The target is the putative HTH-type transcriptional regulator YtcD from Streptomyces.

Target sequence: MAHRRHDPNVCGVTAAIAVIEGKWKTTLLWLLESGPHRPAELRRKAPGLTEKVLTQALREMEADGLVDRRVYDVLPLKTEYALTAFGRELAEALSPLSDWGHRRLDRLAGPEAAVRTAS

Starting antibody Fv, numbered sequentially along each chain: VH: QVQLVESGGGVVQPGRSLRLSCAASGFTFSYYAMHWVRQTPDRGLEWVAIITGIFGILFYADSVKGRFTISRDNYKNTLYLQMNSLRAEDTAVYFCARLPLRGNFPSSRGYWGQGTLVTVSS VL: DIQMTQSPSTLSASVGDRVTITCRASQSIRSRLAWYQQKPGKAPKLLIYKASNLQTGVPSRFSGSGSGTEFTLTISGLQPDDFVTYYCLQYLGASTFGQGTKVEIK

This is the structural model for those sequences.
């Protein structure tokens, strides 16, 4: 399957969506906004997030420059993930989109939708 | 209209357990994060816990971490708070709420239940 | 948990006054701060979110400012209905309310 590294027709929105694709990456960005986390902490906060899925998502996010893996030479060995400056910029850029998404959810659940279907 | 109705409060001895329920109606429950908040006259409002809708992400206040468990049943449209190892300082009115606290959600209002009283005393 | 220190605890003022309520966070919360108003016997009402954004339906006499660790709520031209209690709330990670400020008529 062809890999598009330098497609001149890729718009910025499409490029941004590509780095947040998947079930968990936007959630991981959100969790990491409050600071560095160990993998076990991320899994405790996200029931249903398996070690395999987390490891893969974090590896992809690291490759995309969104997170840094920090390894501390202490006992017991401590590994944390934190947002990079670039990852933090992406998290900020997602805020208006999140606001729009919440407004859409309100439209789907609102009493106005129920009233319109009843009339 | 959105309605949130808490139940399960009461008087219990320290060290015992209690489970609160919150029945939700008037919205698609599974889409929304739900909160527990408690209040006393002398300490004011204290946030307790959140569970998000789609992925069930959990946060707890340090004062309850390890003792309280928030959960939801999206089929029954019900939010729960399991409170173990209760202490006198857990005495409060407990509210369930739908609040836009985790995404800068621009809702025009919060939705709160009327509260259920929990009293922990010997 | 991030500690929120709200001041003053009680504030005396007259109708028409400008008042300012302050919250300080124990660490940076960026702009993840909300202001709530609570009337006696009523549920809290959201006034301000993201430190400075006025919630829909809230009068323009309410305004918020700040980022990082220090935040203010300003009420310009107090009205009779404004003599109630106000709370700040940080919502970066596990949330924390400030202790509250009761605004009383002088």
């Amino acid at each position: 399957m062809a890999h598009r590294r330098h497609d001149p027709n890729v718009c910025g929105v499409t490029a941004a969506i590509a780095v947040i694709e998947g079930k968990w990456k936007t959630t991981l960005l959100w969790l990491l906004e409050s600071g560095p986390h160990r993998p076990a902490e991320l899994r405790r906060k996200a029931p249903g997030l398996t070690e395999k899925v987390l490891t893969q998502a974090l590896r992809e996010m690291e490759a995309d420059g969104l997170v840094d893996r920090r390894v501390y030479d202490v006992l017991p060995l401590k590994t944390e993930y934190a947002l990079t400056a670039f990852g933090r910029e992406l998290a900020e850029a997602l805020s208006p989109l999140s606001d729009w998404g919440h407004r859409r959810l309100d439209r789907l659940a609102g009493p106005e939708a129920a009233v319109r279907t009843a009339s | 209209q959105v309605q949130l109705v808490e139940s399960g409060g009461g008087v219990v001895q320290p060290g015992r357990s209690l489970r609160l329920s919150c029945a939700a109606s008037g919205f698609t429950f599974s889409y929304y994060a739900m909160h527990w908040v408690r209040q006393t006259p002398d300490r004011g409002l204290e946030w307790v816990a959140i569970i998000t809708g789609i992925f069930g992400i959990l946060f707890y206040a340090d004062s309850v971490k390890g003792r309280f468990t928030i959960s939801r049943d999206n089929y029954k449209n019900t939010l729960y708070l399991q409170m173990n190892s209760l202490r006198a300082e857990d005495t409060a009115v407990y509210f369930c709420a739908r609040l836009p606290l985790r995404g800068n959600f621009p809702s025009s209002r919060g939705y709160w239940g009327q509260g259920t009283l929990v009293t922990v005393s010997s | 948990d991030i500690q929120m220190t709200q001041s003053p605890s009680t504030l005396s003022a007259s109708v028409g006054d400008r008042v300012t309520i302050t919250c300080r966070a124990s660490q940076s919360i960026r702009s993840r701060l909300a202001w709530y108003q609570q009337k006696p016997g009523k549920a809290p009402k959201l006034l301000i979110y993201k430190a400075s954004n006025l919630q829909t339906g809230v009068p323009s006499r309410f305004s918020g400012s700040g980022s990082g660790t220090e935040f203010t709520l300003t009420i310009s031209g107090l009205q009779p209905d404004d003599f109630v209690t106000y709370y700040c709330l940080q919502y970066l990670g596990a949330s924390t309310f400030g202790q509250g400020t009761k605004v009383e008529i002088k």

All structures and binding outcomes here are computed predictions, and none has been measured in an assay.

## Round 1: H:I57V

Given H:I57V in CDR-H2, the model expects improved binding. The starting antibody has no reliable placement on the target, whereas the variant settles with H:Val57 against target Trp30 and Leu31. (H: and L: mark the antibody's heavy and light chains; target residues have no prefix.) Valine is one carbon smaller than isoleucine and may fit this hydrophobic patch more easily. The variant becomes the working design.

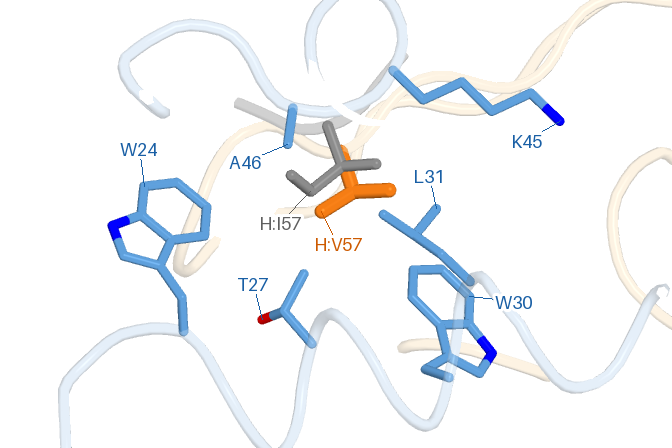
H:I57V beside Trp30 and Leu31, with the old side chain in gray, the new one in orange and target residues in blue. Only one of the repeated predictions is pictured each time, with dashes for its possible hydrogen bonds; the discussion ignores those that don't recur across predictions.

## Round 2: H:N104S and L:R30E

With H:N104S and L:R30E, predicted affinity probably sinks below that of the working design. H:Asn104 only grazes His102, but L:Arg30 forms salt bridges with Glu33 and Glu92, despite lying near Arg88. The variant has no dependable binding mode. Repulsion between the new glutamate and the target's acids is a plausible cause, though neither edit is tested alone. Both are dropped.

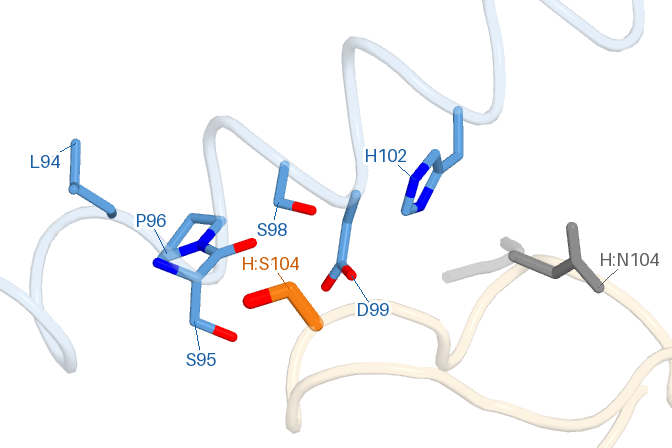
H:N104S, with the variant laid onto the earlier pose, near Ser95, Asp99 and His102.

## Round 3: H:S108R and L:L92S

The prediction for H:S108R with L:L92S is strongly affinity-reducing. Beforehand, H:Ser108 brushes Asp106 and L:Leu92 rests against Glu33; afterwards, the antibody cannot be placed with confidence. Serine may give up useful packing, or the long arginine may crowd its site. The working design stands.

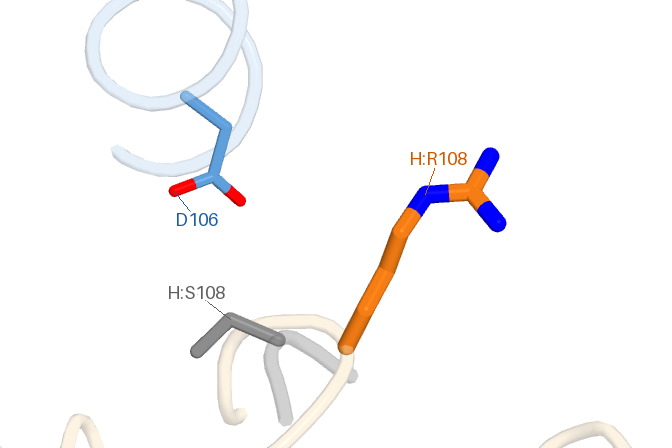
H:S108R beside target Asp106.

## Round 4: H:Y32I and H:V57Q

Given H:Y32I and H:V57Q, the model expects greatly diminished binding. Isoleucine lacks the hydroxyl with which H:Tyr32 can hydrogen-bond to Asp106, and glutamine brings a polar amide to the spot where H:Val57 meets Trp30 and Leu31. Either change could explain why no clear pose remains, and neither is kept.

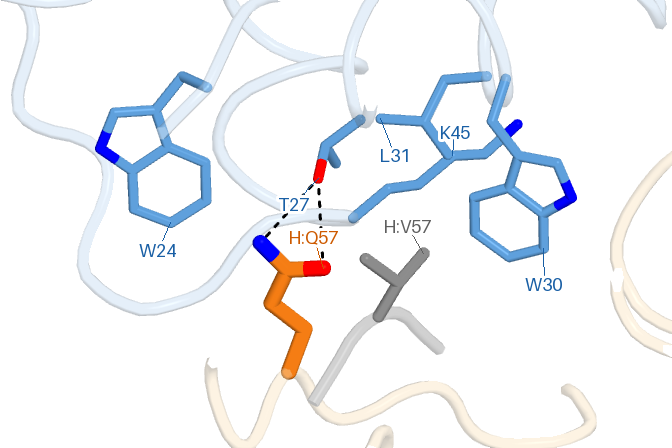
H:V57Q near Trp24, Thr27, Trp30 and Leu31.

## Round 5: H:F59L

The H:F59L variant's modelled affinity probably rises above that of the working design. In CDR-H2, H:Phe59 lies against Trp30, Leu31 and Lys45, while leucine keeps Trp30 and Lys45 and lets go of Leu31. A smaller aliphatic group seems to suit this surface better than a rigid ring, even though it reaches less of it. The edit is carried forward.

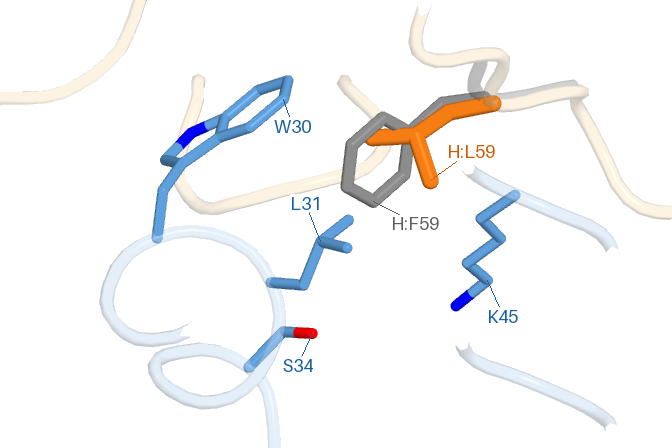
H:F59L among Trp30, Leu31, Ser34 and Lys45.

## Round 6: H:L59F and H:P100S

H:L59F with H:P100S is computed to be affinity-reducing. The restored phenylalanine regains Leu31 while H:Val57 loses it, which hints at competition between neighbours. Position H:100 has no lasting target contact as proline or serine, and new packing of H:Tyr32 against Leu105 and Ala109 does not make up the loss. The result agrees with round 5, although the serine may contribute. Both edits are set aside.

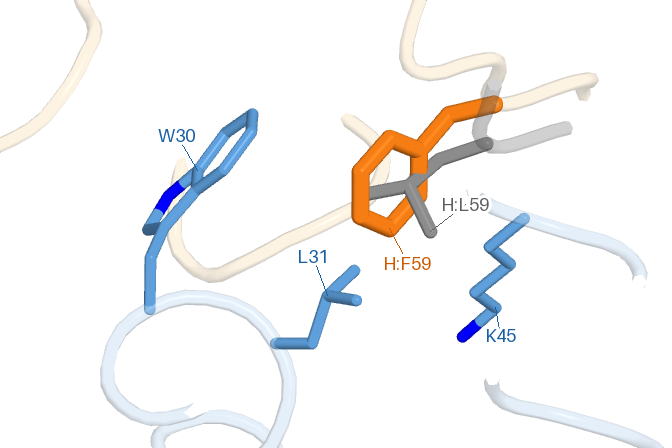
H:L59F beside Trp30, Leu31 and Lys45.

## Round 7: H:T52V and L:L92S

With H:T52V and L:L92S, much weaker binding is expected. In the working design, H:Thr52 touches Trp30 and L:Leu92 covers Glu33 and Ser34; the variant finds no convincing pose. Both pairs containing L:L92S have now lost the pose, which casts suspicion on it, but removing the threonine hydroxyl could also matter. Neither edit is retained.

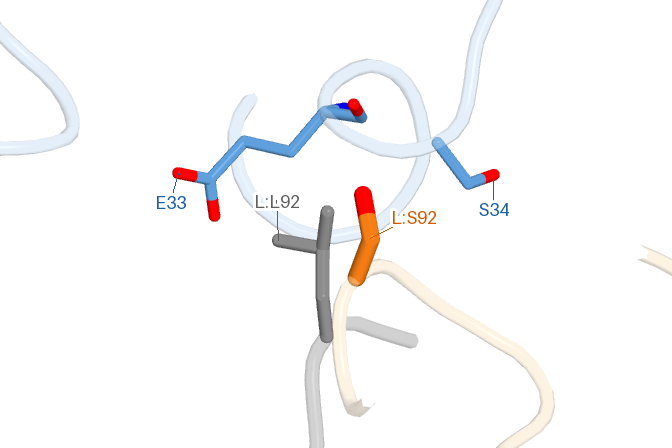
L:L92S next to Glu33 and Ser34.

## Round 8: H:L99G

The H:L99G variant's predicted affinity probably stays level with that of the working design. Neither leucine nor glycine at this CDR-H3 position engages the target steadily. Further along the loop, H:Asn104 takes over from H:Arg102 in packing against Trp30, apparently an even exchange. The working design keeps its leucine.

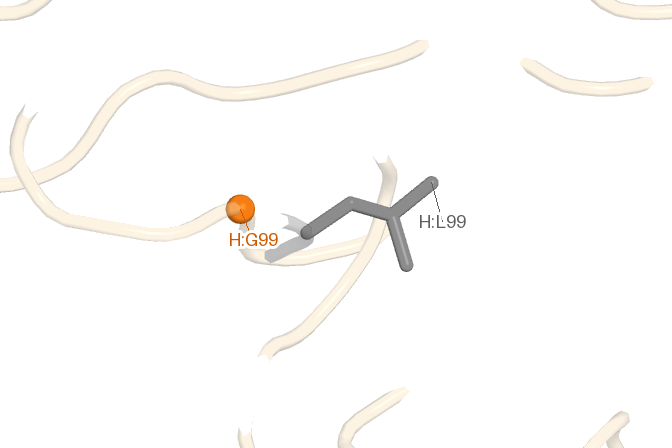
H:L99G, with no target residue close enough to be drawn.

## Round 9: H:F55L and H:L101Y

The prediction for H:F55L with H:L101Y is affinity-enhancing. H:Leu55 sits against Lys23 and Trp24, as the phenylalanine does before it. H:Leu101 has no consistent partner, but H:Tyr101 reaches Trp30, adding an aromatic neighbour to the indole ring. That contact is an appealing explanation, though a better fit at H:55 is also possible. Both edits join the working design.

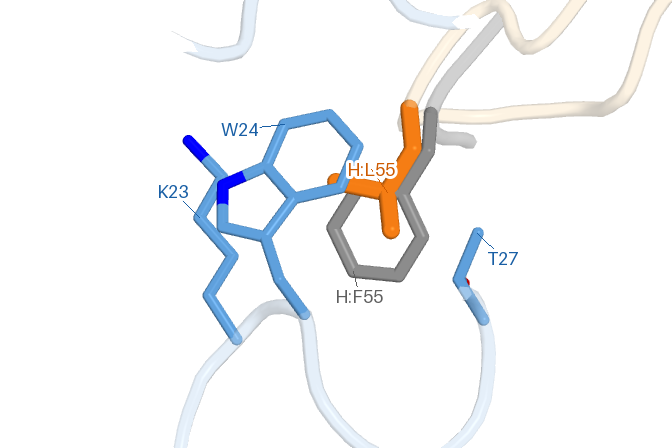
H:F55L beside Lys23, Trp24 and Thr27.

## Round 10: H:L59F and H:S107N

Given H:L59F and H:S107N, the model expects sharply diminished binding. Once more H:Phe59 adds Leu31 to its contacts with Trp30 and Lys45, and H:Val57 loses Leu31. In CDR-H3, the packing of H:Ser107 against Arg103 gives way to a glancing contact between asparagine and Asp106. Both disturbances may count, and the pair is discarded.

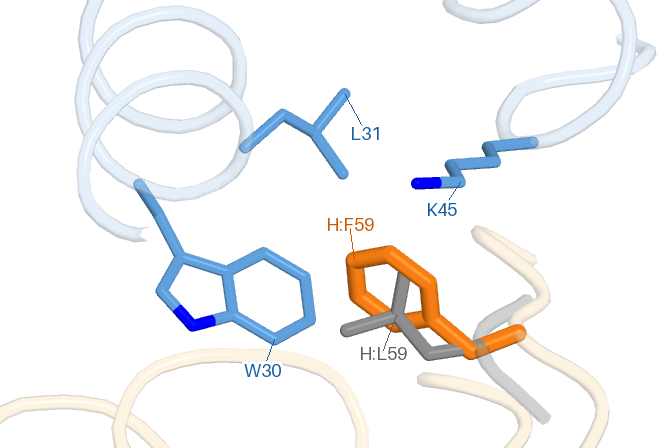
H:L59F with target Trp30, Leu31 and Lys45.

## Round 11: H:L59F

With H:L59F alone, computed affinity probably falls below that of the working design. The ring again extends to Leu31, but this time H:Val57 gains Ala46 and H:Leu58 loses Pro47. The details vary between rounds, yet phenylalanine seems repeatedly to unsettle its CDR-H2 neighbours. The loss is smaller than in round 10, suggesting that H:S107N carries a cost of its own there. H:Leu59 stays.

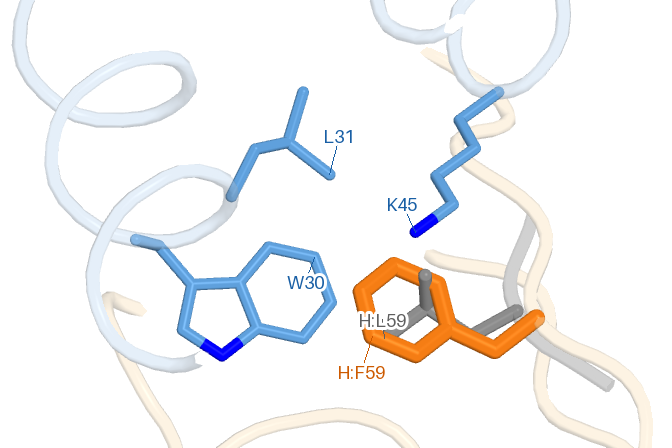
The single edit H:L59F near Trp30, Leu31 and Lys45.

## Round 12: H:P100G

H:P100G is predicted to be affinity-neutral. Neither residue holds a contact with the target, but the surrounding loop changes: H:Tyr101 leaves Trp30, and H:Arg102 and H:Asn104 lose their hydrogen bonds to the backbones of Thr26 and Ser95, respectively. The contacts do not explain why this costs nothing, and the result cautions against crediting round 9 to the tyrosine alone. Proline is retained.

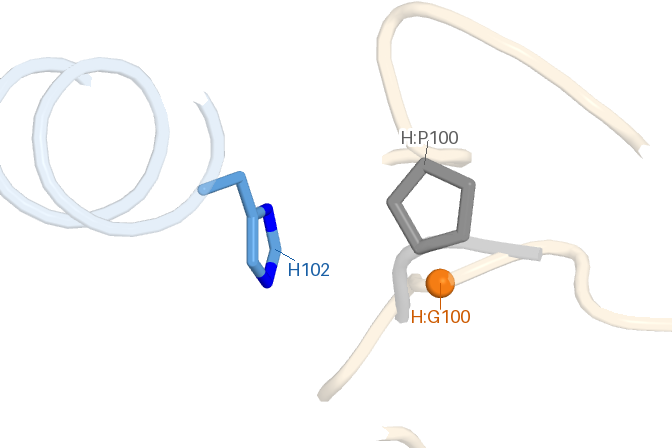
H:P100G near target His102.

## Round 13: H:F27W and H:F105Y

Given H:F27W and H:F105Y, the model expects stronger binding. H:Phe105 has no stable contact, whereas H:Tyr105 lies against Asp99 and Arg103, a charged surface that may suit a ring with a polar tip. H:Asn104 meanwhile gives up Asp99 and its hydrogen bond to Ser95.

In CDR-H1, H:Phe27 skims Ala109, and tryptophan only skims Ala109 and Gly110. However, H:Thr28 and H:Tyr31 now pack against Ala109, and H:Thr28 forms a backbone-to-backbone hydrogen bond with it, so the larger ring may act by repositioning its loop. The two edits' shares cannot be separated, and both are carried forward.

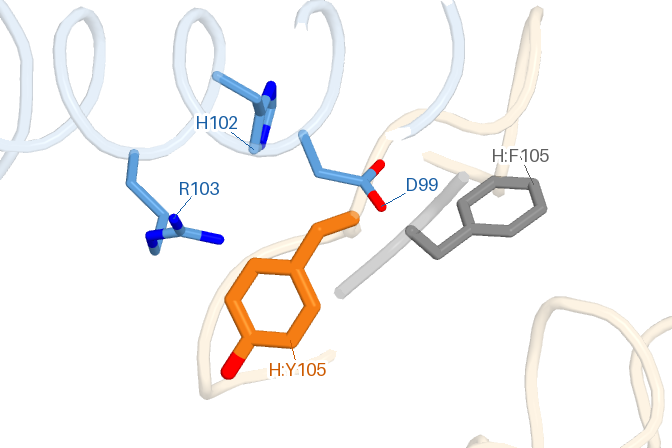
H:F105Y beside Asp99, His102 and Arg103.

## Round 14: H:Y31F

The H:Y31F variant's modelled affinity probably matches that of the working design. Phenylalanine covers Leu105 and Ala109 just as tyrosine does, implying that the hydroxyl matters little on this nonpolar patch. H:Thr28 loses its backbone hydrogen bond to Ala109, while H:Asn104 regains Asp99. The edit is not adopted.

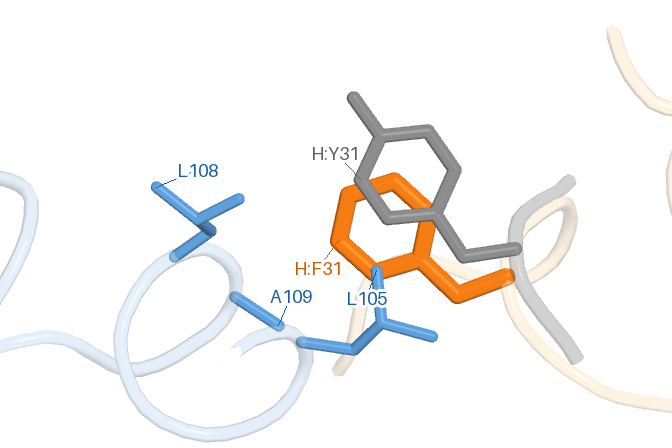
H:Y31F beside Leu105, Leu108 and Ala109.

## Round 15: H:Y31R and H:L59Y

H:Y31R with H:L59Y is computed to be strongly affinity-reducing. Arginine keeps Leu105 but loses Ala109, and H:Thr28 also loses its packing and hydrogen bond there. H:Tyr59 spans Trp30, Leu31 and Lys45, like the phenylalanine of earlier rounds. New contacts from H:Tyr32 to His102 and Leu105, and from H:Ile50 to Trp30, do not compensate. A charge on a nonpolar patch and a ring at H:59 are both plausible liabilities, and the working design takes neither.

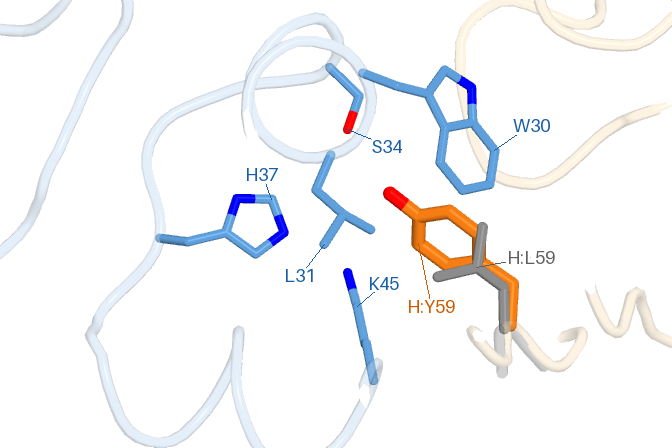
H:L59Y among Trp30, Leu31, Ser34, His37 and Lys45.

## Round 16: H:S107G

Given H:S107G, the model expects essentially unaltered binding. By now H:Ser107 makes only fleeting contact with His102 and Asp106, so glycine, which has no steady contact, appears to forfeit little. A new salt bridge between L:Arg32 and Glu92 brings no evident net gain. Serine remains.

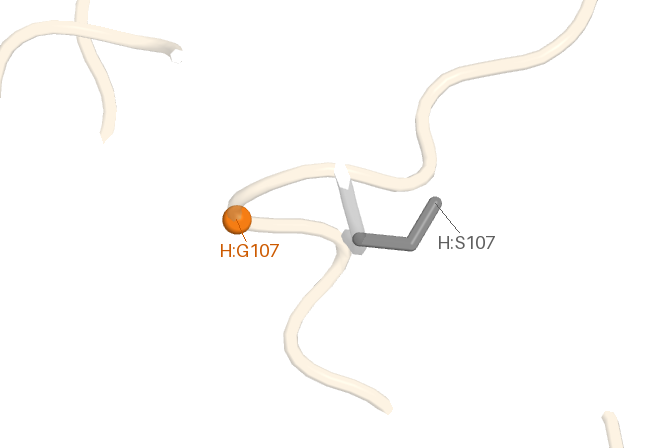
H:S107G, with the old binder laid onto the new pose and no target residue near enough to be drawn.

## The final design

The best design overall is the one from round 13: VH: QVQLVESGGGVVQPGRSLRLSCAASGWTFSYYAMHWVRQTPDRGLEWVAIITGILGVLLYADSVKGRFTISRDNYKNTLYLQMNSLRAEDTAVYFCARLPYRGNYPSSRGYWGQGTLVTVSS VL: DIQMTQSPSTLSASVGDRVTITCRASQSIRSRLAWYQQKPGKAPKLLIYKASNLQTGVPSRFSGSGSGTEFTLTISGLQPDDFVTYYCLQYLGASTFGQGTKVEIK

It carries H:F27W, H:F55L, H:I57V, H:F59L, H:L101Y and H:F105Y, with the light chain unchanged. It is predicted to bind far better than the starting antibody, and its interface is modelled with confidence.

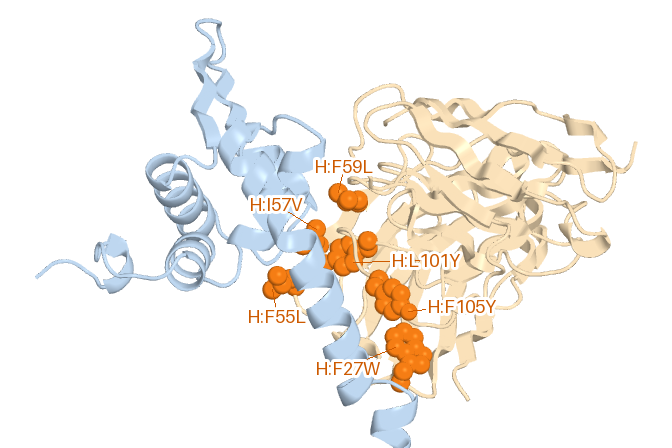
The whole final complex, with the target in pale blue, the binder in pale orange and the side chains that differ from the start as orange spheres.

## What YtcD wants from a binder

The predictions favor a binder that surrounds target Trp30, here with H:Thr52, H:Val57, H:Leu59, H:Tyr101 and H:Arg102. In CDR-H2 they prefer compact aliphatic side chains: valine over isoleucine at H:57 and, best supported of all, leucine over phenylalanine at H:59. Alongside, H:Leu55 covers Lys23 and Trp24, and the backbone of H:Leu58 pairs with that of Lys45.

Along the helix bearing Asp99 to Ala109, the favored design combines rings with polar partners. Tyrosine or phenylalanine serves at H:31 against Leu105 and Ala109, while H:Tyr105, tested only with H:Trp27, meets Asp99 and Arg103. Asp106 takes a hydrogen bond from H:Tyr32 and a salt bridge from H:Arg98. The light chain answers the target's acids with positive charge, pairing L:Arg30 with Glu92, L:Arg32 with Glu33 and L:Lys50 with Asp99, while L:Leu92 lies over Glu33 and Ser34.

The predictions argue most clearly against a ring at H:59. With less certainty, because the edits come in pairs, they also disfavor an acid at L:30, serine at L:92, glutamine at H:57, asparagine at H:107, arginine at H:31 or H:108, and aliphatic replacements for H:Tyr32 or H:Thr52.